Engineer: The target is an SH3 domain-containing protein from Rhabditida: MVLGTALARYHYDATPDEAGGTIITMNEGDELLLLERDMGDGWTRVRHRISNAEGFVPTSYLDCKWYGSSTSR

The starting nanobody is: QVQLVESGGGLVQAGGSLRLSCAASGFTISLALMWWYRQAPGKEREWVAAIRGIDGDTWYADSVKGRFTISRDNAKNTVYLQMNSLKPEDTAVYYCNVARVVSERLVERYWGQGTQVTVSA

How does it sit?

Analyst: Every structure and binding outcome here is computed by a model; none is measured. Numbering runs sequentially along each chain, without antibody conventions. CDR1 meets the target's Thr22, Ile23, Trp43 and Phe56, while CDR2 reaches its Glu36 and Met39. CDR3 spans target residues Arg9, Tyr10, Tyr12, Trp43, Pro58 and a short helix holding Ser60 and Tyr61. The framework touches the target loop from Asp17 to Thr22.

Engineer: I'll name the nanobody residue being edited, then the target residues it touches. What about proline in place of Arg109, which forms a salt bridge from CDR3 to Glu18?

Analyst: The predicted effect is strongly negative, and the mutant has no reliable pose. Proline removes the charge, but it also restricts the backbone and lacks an amide hydrogen, which may disturb the base of CDR3.

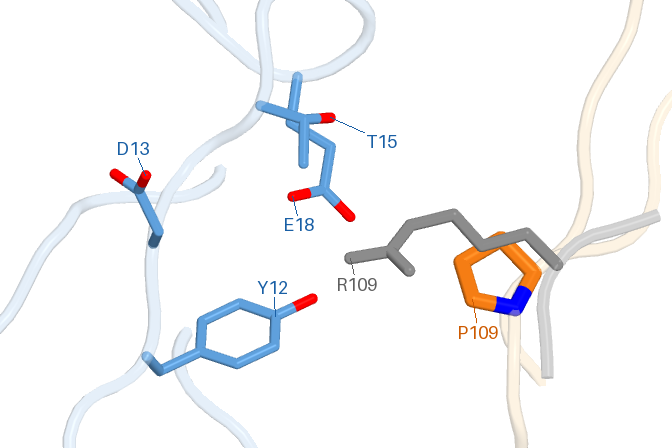
Proline in place of Arg109, overlaid on the earlier pose near target Tyr12 and Glu18, with the old side chain gray, the new one orange and target residues blue. Here and below, any dashes link polar atoms that lie close in one sampled model; the text follows the consensus of the predictions, so the two can differ.

Engineer: And phenylalanine in place of Arg100, a CDR3 residue with no consistent target contact?

Analyst: The predicted effect is positive, making this mutant the current lead. Phe100 has no consistent contact either, so the contacts don't explain the gain.

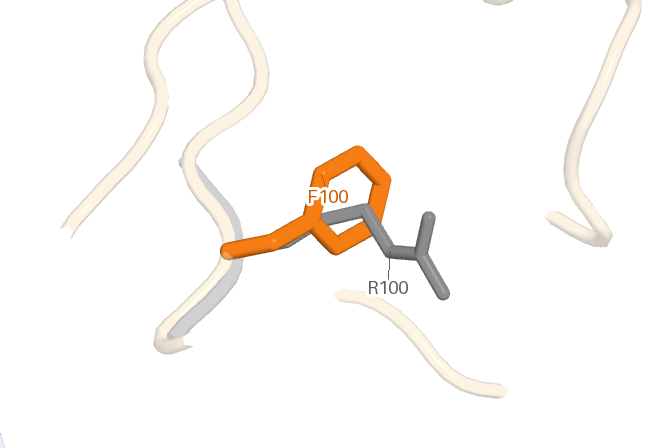
Phenylalanine in place of Arg100, with no target residue near enough to draw.

Engineer: In CDR2, Arg52 forms a salt bridge with Glu36 and rests against Met39. What does leucine in place of Arg52 do?

Analyst: It has a large negative predicted effect, with no dependable pose. Leucine is shorter and uncharged, so it probably leaves that acidic patch without a partner.

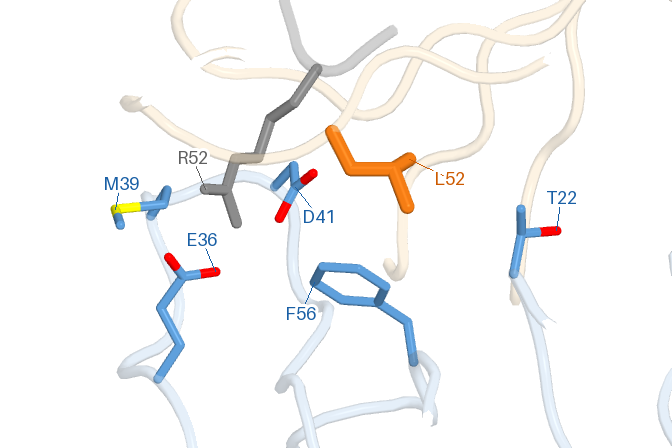
Leucine in place of Arg52, with target Glu36, Met39 and Asp41.

Engineer: In the current lead, Arg109 hydrogen-bonds to Tyr12 and pairs with Asp17. How about asparagine in place of Arg109?

Analyst: The predicted effect is neutral, so arginine stays. Asn109 makes no lasting contact. The nanobody's Tyr37 and Trp111 pick up target Thr15, while its Val101 leaves target Gly42. The charge seems dispensable, suggesting that proline's problem lies in the backbone.

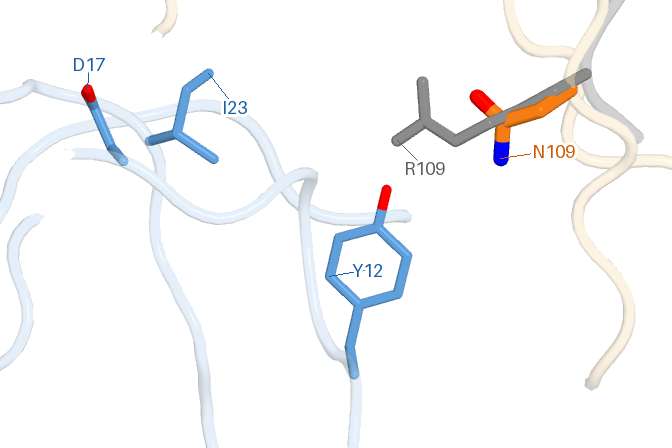
Asparagine in place of Arg109, with target Tyr12, Asp17 and Ile23.

Engineer: Ala99 in CDR3 lies against Trp43 and makes a backbone hydrogen bond to it. What about tyrosine in place of Ala99?

Analyst: Here the predicted effect is negative. Tyr99 touches the target's Glu18, Ile23 and Trp43 and hydrogen-bonds to Glu18, but the backbone bond disappears. The ring may crowd a space suited to a methyl group.

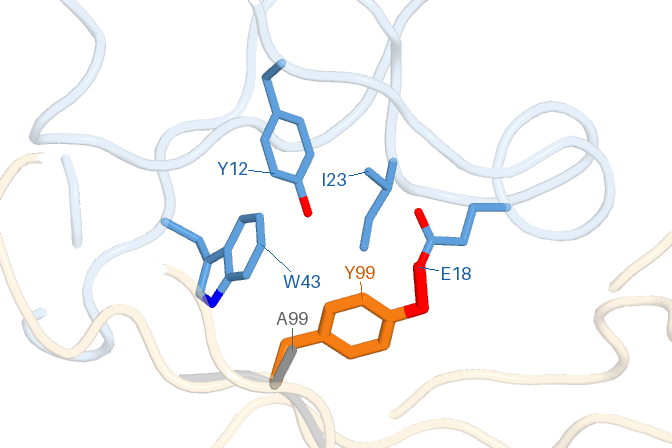
Tyrosine in place of Ala99, with target Glu18, Ile23 and Trp43.

Engineer: And phenylalanine in place of Ala99, at that same spot against Trp43?

Analyst: That predicted effect is strongly negative. Phe99 touches the same target residues as tyrosine and keeps the backbone bond, so bulk is the likelier shared problem. Tyrosine's hydroxyl may soften the cost by bonding to target Glu18.

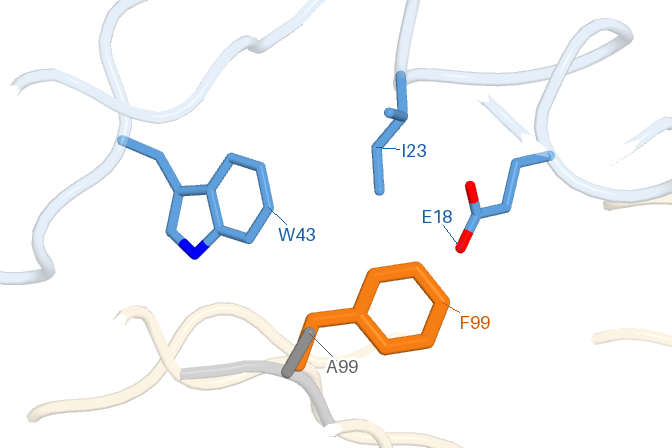
Phenylalanine in place of Ala99, with target Glu18, Ile23 and Trp43.

Engineer: Trp35 in CDR1 hydrogen-bonds to Thr22 and contacts Ile23 and Trp43. What happens with glutamine in place of Trp35?

Analyst: The predicted effect comes out negative. Gln35 keeps the hydrogen bond but loses the packing. The nanobody's Leu33 also loses contact with target Trp43, and its Ala99 loses the backbone bond. The broad ring apparently supports its neighbours.

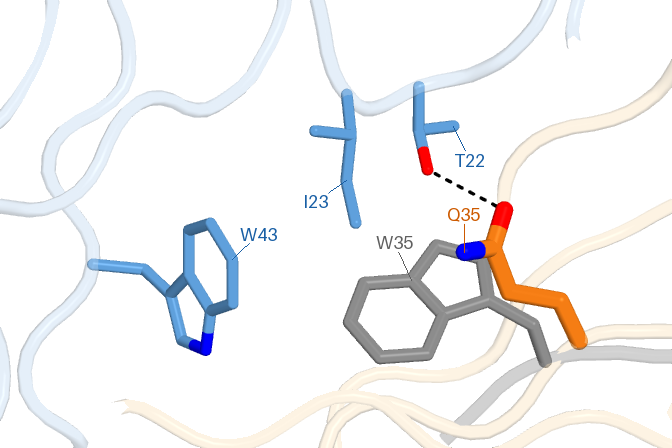
Glutamine in place of Trp35, with target Thr22, Ile23 and Trp43.

Engineer: What about serine in place of Asp55, which sits against Met39 in CDR2?

Analyst: With a positive predicted effect, this becomes the current lead. Ser55 only grazes target Met39, but the nanobody's Arg52 gains a salt bridge to target Asp41, a hydrogen bond to Trp43's backbone and contact with Phe56. Nanobody Asp57 no longer sits near the like-charged target Glu36, and nanobody Ile54 leaves target Gly40. Removing a negative charge beside an acidic patch plausibly lets the loop settle.

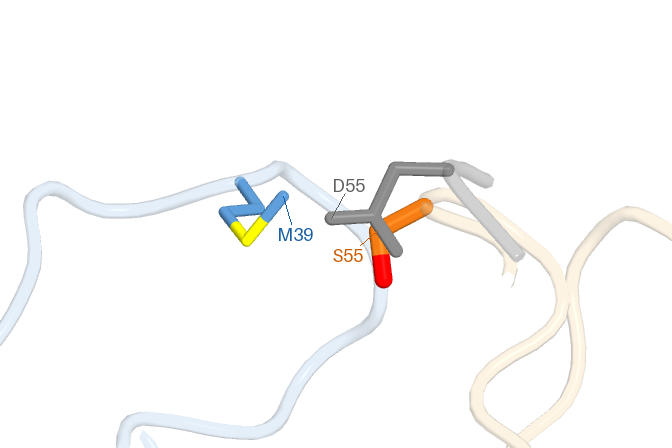
Serine in place of Asp55, with target Met39.

Engineer: Val101 in CDR3 contacts Gly42, Trp43 and Pro58. How does threonine in place of Val101 fare?

Analyst: The predicted effect is essentially nil, and valine stays. Thr101 only brushes the target's Gly42, Pro58 and Ser60. Its similar shape may suffice despite the looser packing.

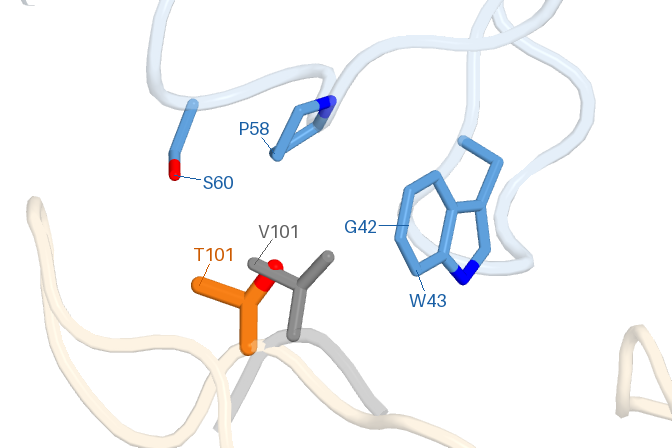
Threonine in place of Val101, with target Gly42, Trp43, Pro58 and Ser60.

Engineer: Consider methionine in place of Leu33 together with leucine in place of Ala50. Leu33 in CDR1 contacts Trp43 and Phe56; Ala50 in CDR2 hardly reaches Thr22.

Analyst: Their joint predicted effect is positive, and both enter the current lead. Met33 keeps the same partners. Leu50 fits against target Thr22 and Phe56, while nanobody Trp59 gives up Thr22. Better hydrophobic filling is plausible, but neither edit can be credited alone.

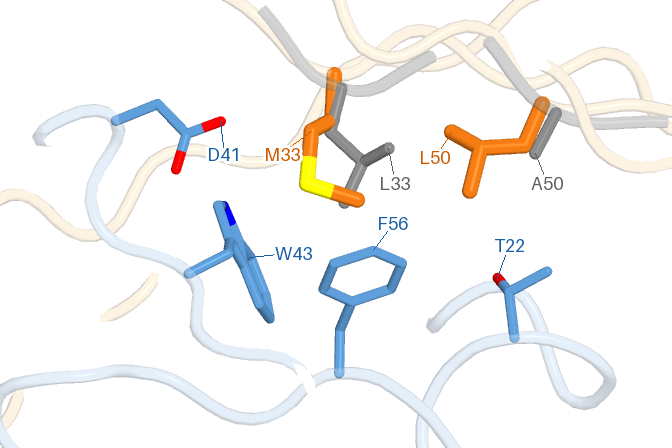
Methionine in place of Leu33 and leucine in place of Ala50, with target Thr22, Trp43 and Phe56.

Engineer: Arg105 in CDR3 lies along Tyr10, with a backbone hydrogen bond to Tyr61. What about valine in place of Arg105?

Analyst: Its predicted effect is negative. Val105 keeps both contacts, though nanobody Ile54 loses target Asp41. A short, branched side chain may cover the tyrosine ring less well.

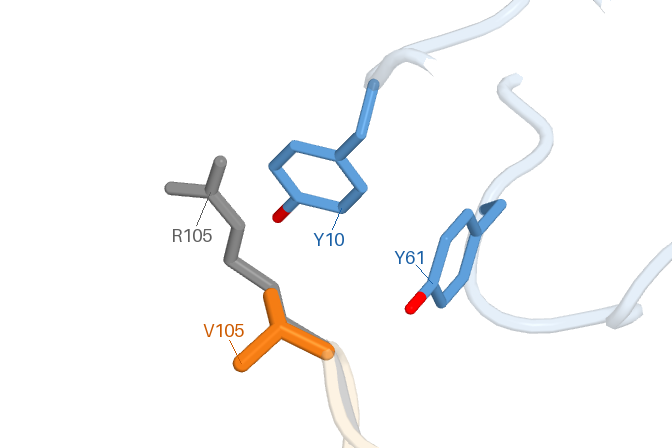
Valine in place of Arg105, with target Tyr10 and Tyr61.

Engineer: And isoleucine in place of Val107, the CDR3 residue nestled among Tyr12, Trp43 and Pro58?

Analyst: The edit has a negative predicted effect, although Ile107 retains those partners and adds target Tyr61. The pocket may already be full with valine.

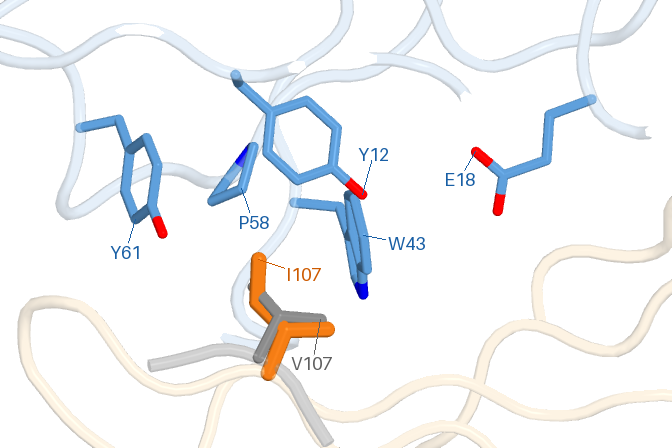
Isoleucine in place of Val107, with target Tyr12, Trp43, Pro58 and Tyr61.

Engineer: What about asparagine in place of Leu50 plus tyrosine in place of Arg52? Leu50 contacts Thr22 and Phe56. Arg52 pairs with Glu36 and Asp41, touches Met39 and Phe56, and bonds to Trp43's backbone.

Analyst: The predicted effect is heavily negative, and no trustworthy pose emerges. The mutant gives up both a hydrophobic side chain and a positive charge. The charge loss echoes the leucine mutant at 52, but the two edits can't be separated.

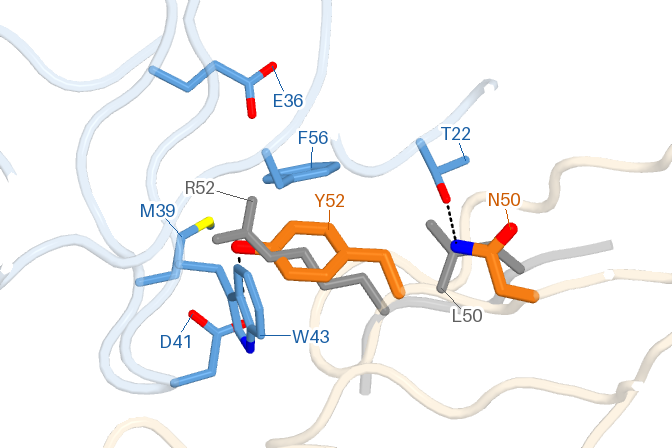
Asparagine in place of Leu50 and tyrosine in place of Arg52, with target Thr22, Glu36, Asp41 and Phe56.

Engineer: Back at the contact with Tyr10 and Tyr61, what does threonine in place of Arg105 do?

Analyst: The predicted effect is negative, with both contacts preserved. Polar threonine and nonpolar valine both fall short, so arginine's length or charge may matter, though the contacts don't show which.

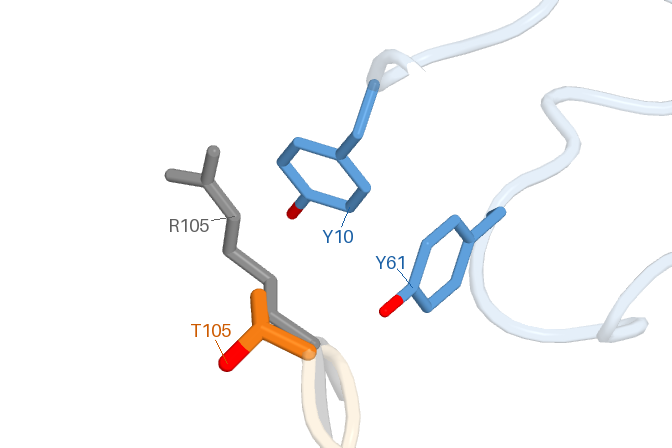
Threonine in place of Arg105, with target Tyr10 and Tyr61.

Engineer: How about isoleucine in place of Leu50, against Thr22 and Phe56?

Analyst: The predicted effect is sharply negative. Ile50 keeps target Thr22 but loses Phe56. Isoleucine branches closer to the backbone, so the same volume probably lands in the wrong place.

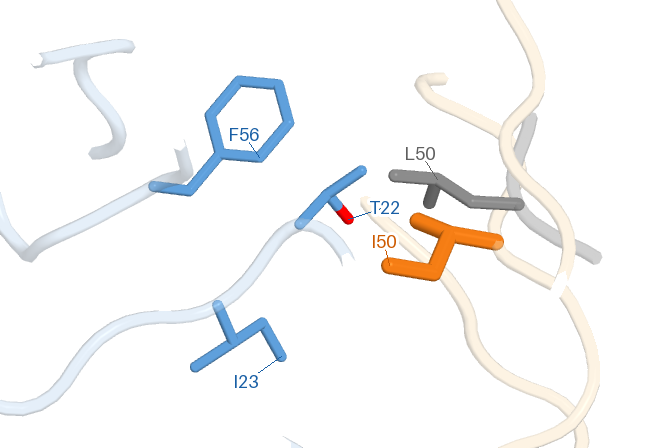
Isoleucine in place of Leu50, with target Thr22, Ile23 and Phe56.

Engineer: Take lysine in place of Met33 with methionine in place of Trp35. Met33 contacts Trp43 and Phe56; Trp35 bonds to Thr22 and touches Ile23.

Analyst: Together they have a large negative predicted effect. Lys33 keeps the aromatic partners, Met35 loses the hydrogen bond and just skims target Ile23, and nanobody Trp59 gains the target's Arg45. Burying a charge, losing the ring, or both could be responsible.

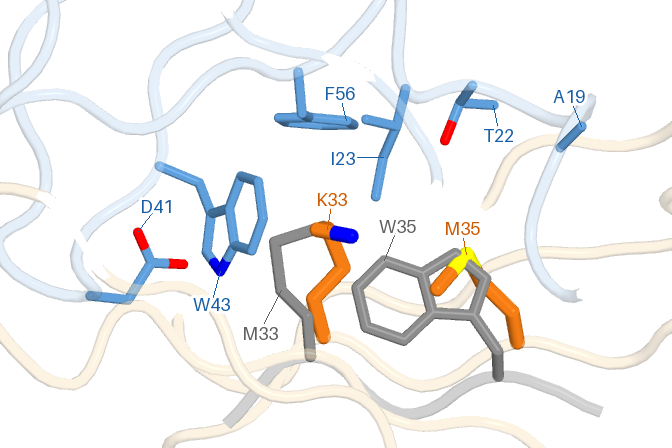
Lysine in place of Met33 and methionine in place of Trp35, with target Thr22, Ile23, Trp43 and Phe56.

Engineer: And proline in place of Ser55, which lightly touches Met39?

Analyst: The predicted effect is strongly negative. Pro55 keeps that light touch, but nanobody Ile54 loses target Met39 and Asp41, while nanobody Met33 gains Asp41. Proline probably distorts the CDR2 turn.

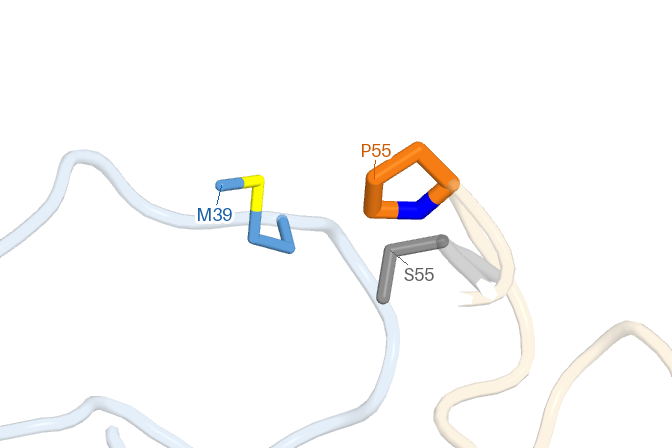
Proline in place of Ser55, with target Met39.

Engineer: Which design comes out best overall?

Analyst: The one carrying Met33, Leu50, Ser55 and Phe100. Its predicted binding is far better than the start's, with moderate confidence in the interface. Its sequence is: QVQLVESGGGLVQAGGSLRLSCAASGFTISLAMMWWYRQAPGKEREWVALIRGISGDTWYADSVKGRFTISRDNAKNTVYLQMNSLKPEDTAVYYCNVAFVVSERLVERYWGQGTQVTVSA

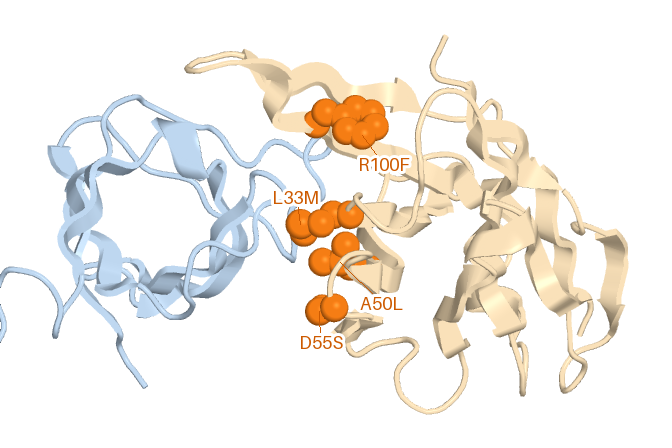
The final complex, with the target pale blue, the nanobody pale orange and side chains that differ from the start as orange spheres.

Engineer: What does this target want from a binder?

Analyst: The predictions favor fitted hydrophobic packing around the target's Thr22, Ile23, Trp43 and Phe56, supplied by nanobody Met33, Trp35 and Leu50. They favor small side chains beside target Trp43: alanine at 99 and valine at 107. Nanobody Arg52 suits the target's acidic Glu36 and Asp41, with uncharged serine nearby at 55. Nanobody Arg105 suits target Tyr10. Its neighbour Glu104 pairs with target Arg9, though no mutant tests it.

Phenylalanine is favored over arginine at nanobody position 100, for unclear reasons, while 101 tolerates threonine and 109 asparagine. The predictions argue against proline at 55 or 109, aromatic rings at 99, isoleucine at 50 or 107, short branched residues at 105, and giving up Trp35 or Arg52.